A nanobody against a locust PARP12-like protein

This site asked a binder to deal with two kinds of chemistry at once. Aromatic side chains on the target's helices lay next to loops bearing charged and polar groups, so a nanobody had to cover a greasy surface while accommodating the polar atoms around it. The target was a PARP12-like protein mono-ADP-ribosyltransferase from Schistocerca, possibly a single domain of it. All structures and effects on binding described here were a model's predictions, plausible perhaps, but never measured.

Target sequence: MAVILQEHWKCSDTAMEELALRHLPPSWTDTSSNEVEVAVGDISVHMPHDLQVTSVVKVVNPYLWCCYQLKKAEYVNRYGSAKEMTLYHATSRDNMESIITNNLNWRCSERVRYGQGISFSPSTTYANFYSKYNFDYKWKNRTDMAMIVATVLVNNTAEGNNTNIVPPTGSDTTIGDHYQVYVKHCDNEFYPEYIIYYKIYIDDNF

Starting nanobody: QVQLVESGGGLVQPGRSLRLSCAASGYDDIIFRAAWYRQAPGKQRELVASILVDGSTDYADSVKGRFTISRDNGKNTVYLQMNSLKPEDTAVYYCNVNFEEYWGQGTQVTVSS

Backbone model:
Amino acid sequence: MAVILQEHWKCSDTAMEELALRHLPPSWTDTSSNEVEVAVGDISVHMPHDLQVTSVVKVVNPYLWCCYQLKKAEYVNRYGSAKEMTLYHATSRDNMESIITNNLNWRCSERVRYGQGISFSPSTTYANFYSKYNFDYKWKNRTDMAMIVATVLVNNTAEGNNTNIVPPTGSDTTIGDHYQVYVKHCDNEFYPEYIIYYKIYIDDNF
Amino acid sequence: QVQLVESGGGLVQPGRSLRLSCAASGYDDIIFRAAWYRQAPGKQRELVASILVDGSTDYADSVKGRFTISRDNGKNTVYLQMNSLKPEDTAVYYCNVNFEEYWGQGTQVTVSS
């Protein structure tokens, strides 16, 4: 199993420090917790053997966490509750420094079948296959990949299409392929909990 | 040249079964996802069932419990076992691999008494 590394965002803003202290998960302050070992076990169950994990990184970014918690509170105000899903997003390893710092950014999306936004899947296999890099480069490029394990706000869904730039009225999320794709259109409605670095091994000829 | 050939359709009475097959020839990529779609006259093509390379499956609510998708990796063949057929299952059935824009002729399934 890969070595788990934590990525710590530097906190240099007093206002952000105050927000972070009030809303930090307890596990972020407990250096003796076995939470990371449990998370690695859970991740191993969800990553098929064809997606060979090389390392797992826990993302600890108090700014992004506070932004997510504020959006979650807005969901509670809007809907009476906030529903969270664990969803996956696969992309090139090269994007991780930006994602750890700034979160996933839908403005970088070129084309999305079920709406213009960040696409997630509840299946790591589906997320890997649906990744722009694997879909567009599957024959030429079996480079190191990154799978983001995200907590995502999903209260009300509607079927999406390639013309959606915001969710349909009354929904916050578009879906596709019978709930194998969830598209988020607004910032901070997701938090990148873990990054799974992996390589793709595909069974050879028979 | 990639070709998808669907077969196994026919005219059957309600409550009967059919087994559809799809052979993918000339396809030299890894099939990460295979799926069956159907299109009734005047309606949009809709997903019926899909199967991923890890064996996990997904079904439309209207067919869940009655239909079973499977694949034979050694033969690049995808199957749809359709049990307890209903008149509303009447459609042309198409297979698809990896969201490719290739479509075959499809196979007609007609369920009527």

Residues are numbered sequentially along each chain, not by an antibody scheme. In the starting design, the binder's CDR1 set I30 against target I202 and F32 against target F129, while D29 and R33 formed salt bridges with target K138 and D177. In CDR2, L52 lay on target T125 and Y126, and S50, D54 and D58 hydrogen-bonded to target Q180, T125 and H178, respectively. F99 in CDR3 rested among target Y126, Y130, F135 and D177. Each mutant was made from the best design so far, called the baseline, and compared with it. Substitutions always refer to the binder.

With D58->S in CDR2, interaction with the target was predicted to be favoured. The aspartate had hydrogen-bonded to target H178 and lain against it. Serine stayed against H178 and hydrogen-bonded to target Q180. Elsewhere, the backbone of framework residue L47 gained a hydrogen bond to H178 and binder R33 settled onto target F129, while binder F99 left target D177. Removing a negative charge near the acidic D177 may have let this edge close up. The mutant became the baseline.

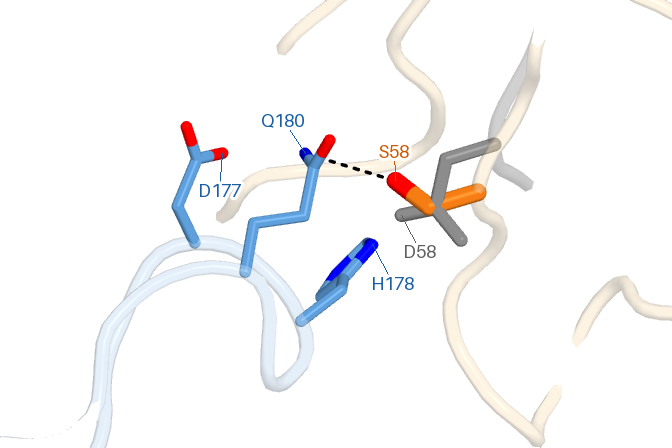
D58->S with target D177, H178 and Q180; in the close-ups the old side chain is gray, the new one orange and the target's residues blue. Dashes in these pictures mark polar contacts in a single prediction; some don't hold up in repeat predictions, and the text doesn't count them.

For R33->N in CDR1, predicted affinity fell far below the baseline. The arginine had lain against target F129 and formed a salt bridge with D177. With asparagine, the model could not place the nanobody reliably. A short, neutral amide presumably lacked both the reach and the charge to join the aromatic and acidic parts of the site. R33 was kept.

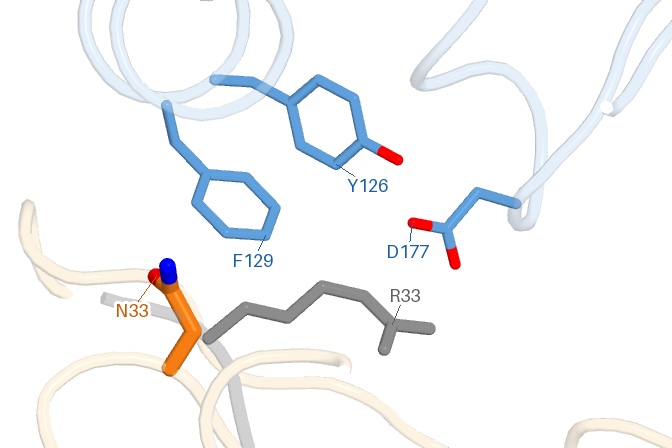
R33->N laid onto the baseline's pose, with target Y126, F129 and D177.

What L52->Q did was sharply reduce modelled binding. This CDR2 leucine had covered target T125 and Y126, and the glutamine mutant had no dependable binding geometry. An amide was probably a poor replacement for a branched hydrocarbon on that helical surface, since burying it costs hydrogen bonds to water. Leucine stayed.

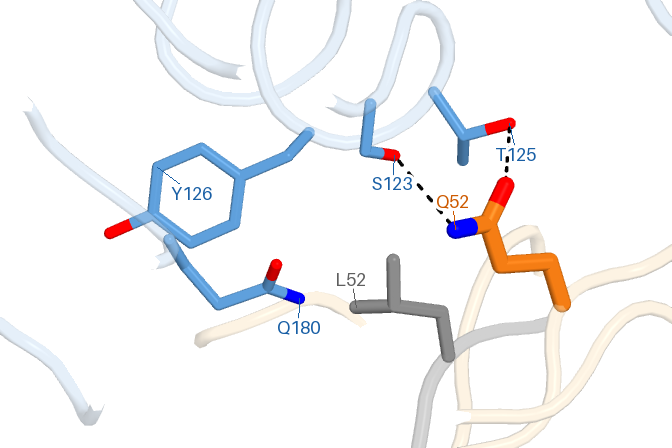
L52->Q with target S123, T125, Y126 and Q180.

Under N98->W in CDR3, the computed interaction was strongly disfavoured. Asparagine had touched target F129 and Y133, whereas tryptophan lay against F135. Binder F99 gained contact with target Y130, but binder S50 lost its hydrogen bond to Q180. The bulky indole seems to have disturbed the fit beyond its own position, despite finding an aromatic partner. The mutant was dropped.

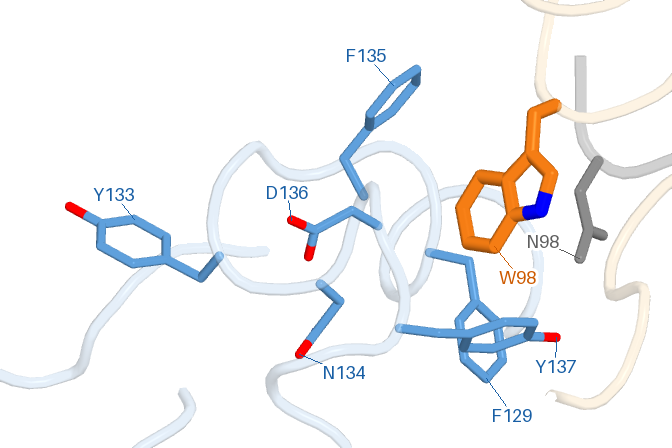
N98->W with target F129, Y133, N134, F135, D136 and Y137.

For V53->I in CDR2, predicted affinity rose. Valine and isoleucine both only grazed target T125, and the other change was that binder N98 lost contact with target Y133. These contacts did not explain the gain. The substitution was carried forward, making the baseline D58->S + V53->I.

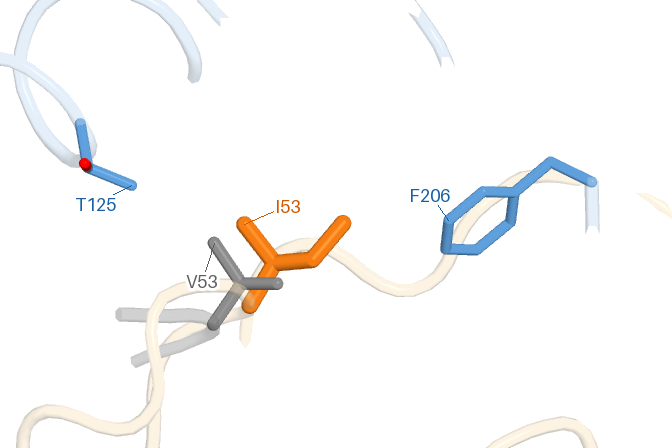
V53->I with target T125 and F206.

S58->K left modelled binding about as it was. In this baseline the serine hydrogen-bonded to target H178. Lysine instead lay along H178 and Q180, while binder R33, N98 and F99 all lost contact with target F129. The position evidently had room for a long, positive side chain, although any benefit may have been offset by the looser cover on F129. Serine was retained.

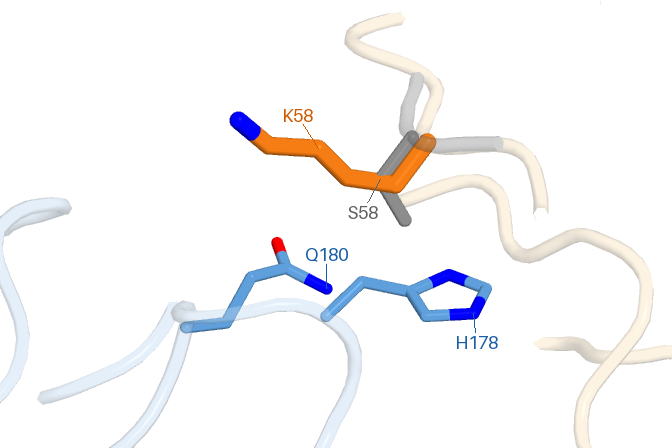
S58->K with target H178 and Q180.

With F32->Y in CDR1, the predicted interaction was favoured. Phenylalanine had contacted target F129 and W139, and tyrosine kept only F129. No new hydrogen bond appeared, so the contacts offered no clear reason for the improvement. One possibility was that the hydroxyl suited the polar surroundings while the ring continued to cover F129. The baseline became D58->S + V53->I + F32->Y.

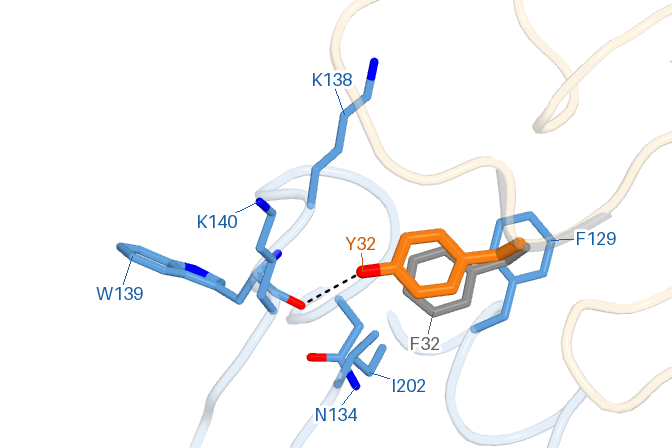
F32->Y with target F129, N134, K138, W139, K140 and I202.

For S50->T in CDR2, computed affinity stayed roughly level. Threonine hydrogen-bonded to target Q180 just as serine had. The shared hydroxyl was apparently the useful feature, and the extra methyl group made little difference. The baseline was unchanged.

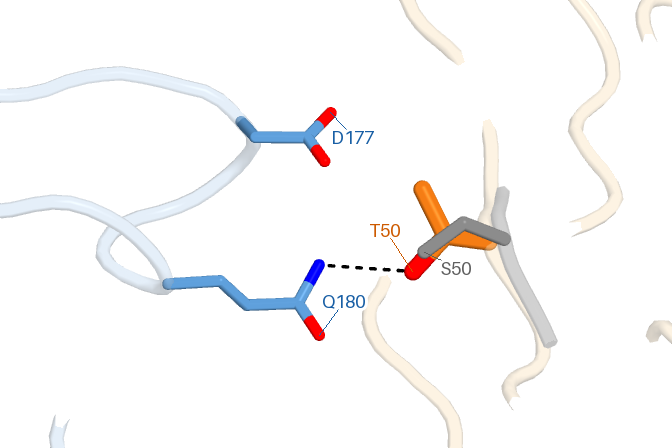
S50->T with target D177 and Q180.

E100->D in CDR3 greatly reduced predicted binding. The glutamate had made no persistent contact with the target, and the aspartate formed a salt bridge with target R113. The contacts therefore did not account for the loss. The shorter side chain might have altered the loop's preferred shape next to binder F99, but that was conjecture. A new ion pair did not guarantee a better design, and E100 stayed.

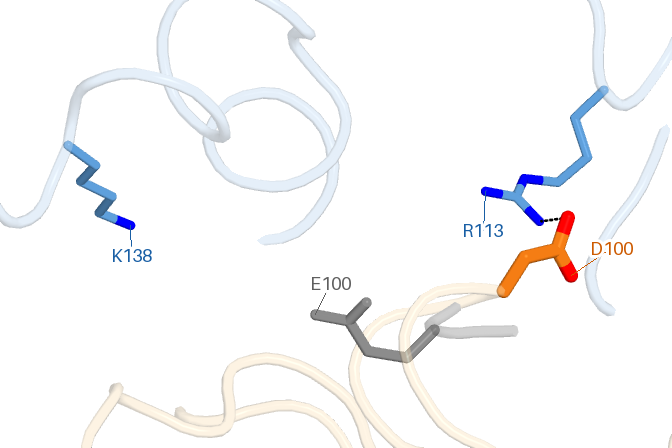
E100->D with target R113 and K138.

Under Y59->N in CDR2, the modelled interaction was essentially unaffected. Both side chains merely brushed target H178. Exchanging a large ring for a small amide at no evident cost suggested that this position lay at the margin of the interface. The substitution was not carried forward.

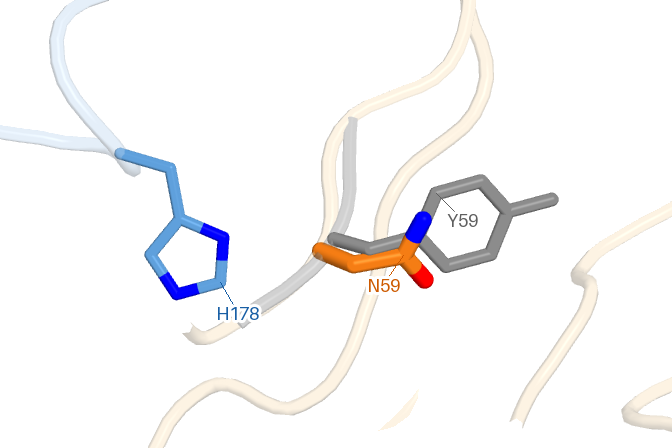
Y59->N with target H178.

For N96->V in CDR3, predicted affinity fell. Neither residue held a steady contact with the target, and the only difference at the interface was a new contact between binder Y32 and target K132. Any cause was probably indirect, perhaps a change in how the base of CDR3 supported the loop. Asparagine was kept.

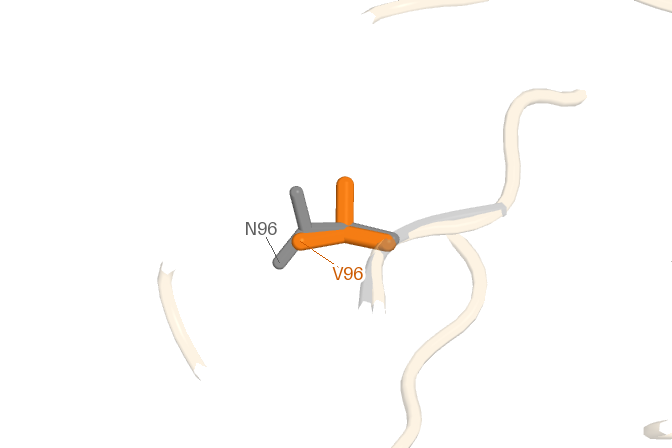
N96->V, with no target residue close enough to be drawn.

What Y32->N did was weaken computed binding by a large margin. Asparagine still touched target F129, as tyrosine had, but nearby binder I30 lost its hold on target I202. Since phenylalanine and tyrosine had both preserved that hold, a ring at position 32 probably helped to position CDR1 as well as to cover F129. Tyrosine remained.

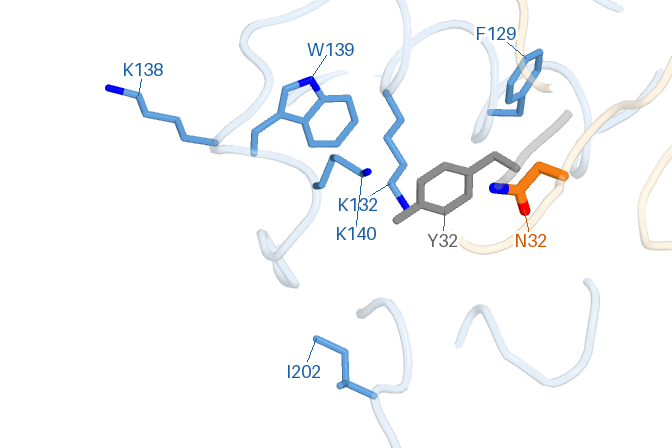
Y32->N with target F129, K132, K138, W139, K140 and I202.

With L52->F in CDR2, the interaction was predicted to be heavily disfavoured. Phenylalanine kept the leucine's contacts with target T125 and Y126 and also reached F129, but the nanobody shifted on the target. Binder I30 left I202, and the hydrogen bonds from the L47 backbone to H178 and from S50 to Q180 were lost. Taken with the glutamine mutant, this suggested that the position needed both a nonpolar surface and a size and shape close to leucine's. The mutant was set aside.

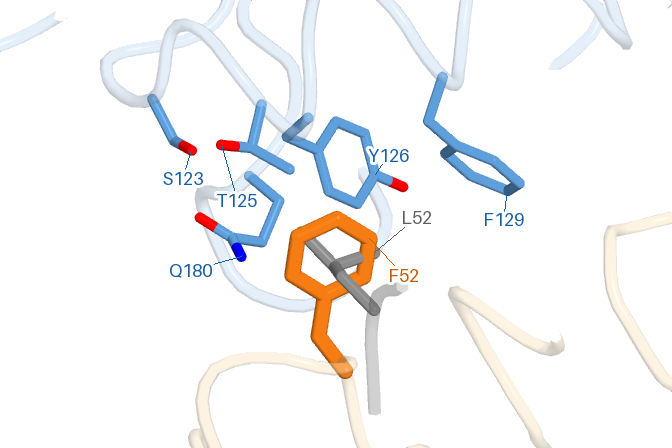
L52->F with target S123, T125, Y126, F129 and Q180.

For F99->G in CDR3, expected affinity dropped steeply. In this baseline the ring had sat among target R113, F129, Y130 and F135. Without it, the model found no convincing placement for the nanobody. Glycine probably both emptied that largely aromatic pocket and made the loop more flexible. F99 was retained.

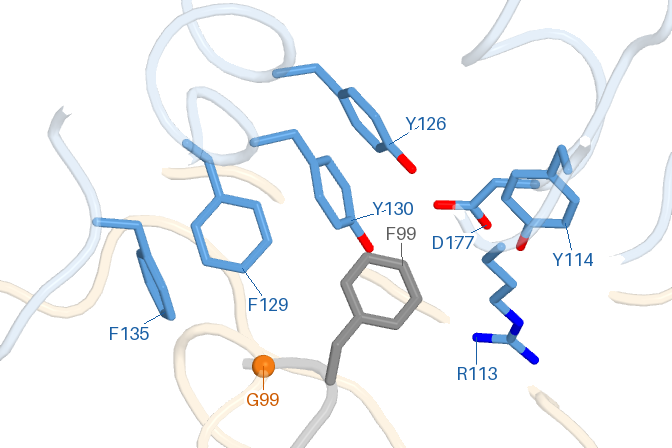
F99->G with target R113, Y114, Y126, F129, Y130, F135 and D177.

S58->D, which restored the starting residue, markedly reduced predicted binding. Aspartate hydrogen-bonded to target H178, as serine had, and also lay against it. However, binder L47 lost both its side-chain contact and its backbone hydrogen bond with H178, while binder N73 gained a contact with target F206. Because neutral serine and the much larger, positive lysine had performed alike, the likely problem was negative charge near target D177 rather than size. Serine stayed.

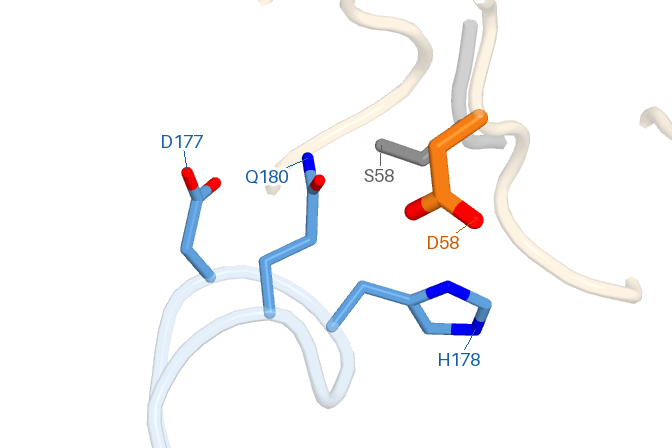
S58->D with target D177, H178 and Q180.

The best design overall was F32->Y + V53->I + D58->S. It was predicted to bind far better than the starting nanobody, and its interface was modelled with confidence.

Final nanobody: QVQLVESGGGLVQPGRSLRLSCAASGYDDIIYRAAWYRQAPGKQRELVASILIDGSTSYADSVKGRFTISRDNGKNTVYLQMNSLKPEDTAVYYCNVNFEEYWGQGTQVTVSS

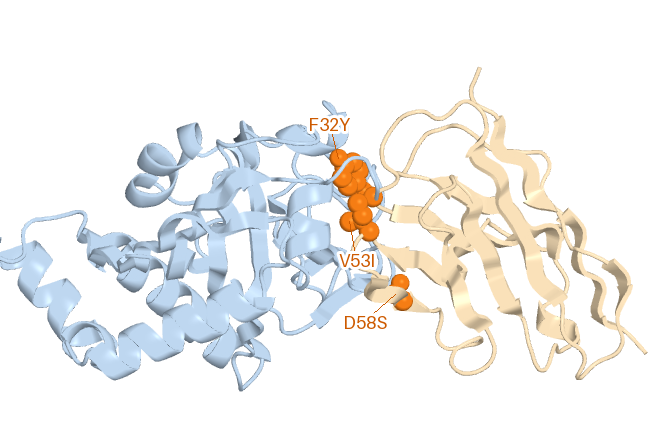
The final complex, with the target pale blue, the binder pale orange and the side chains that differ from the start shown as orange spheres.

For this target, the predictions favoured a closely fitted hydrophobic centre. They called for an aromatic ring at binder position 99 among target R113, F129, Y130 and F135, another at 32 against F129, preferably tyrosine, and leucine at 52 on T125 and Y126. Arginine at 33 linked target F129 to D177. Along the polar edge, they favoured a small hydroxyl-bearing residue at 50 for target Q180 and a non-acidic one at 58, serine or lysine, beside H178. Isoleucine was preferred to valine at 53 for unclear reasons, and position 59 tolerated a change. Binder I30 on target K140 and I202, L47 on D177 and H178, and D54 on T125 completed the interface, although none of them was varied.

The predictions argued against aspartate at 58, an amide or a ring at 52, tryptophan in place of N98, and shrinking the side chains at 32, 33 or 99. They also favoured keeping N96 and E100, although neither steadily touched the target. New contacts alone were a poor guide, since several mutants gained one and were still predicted to bind far worse.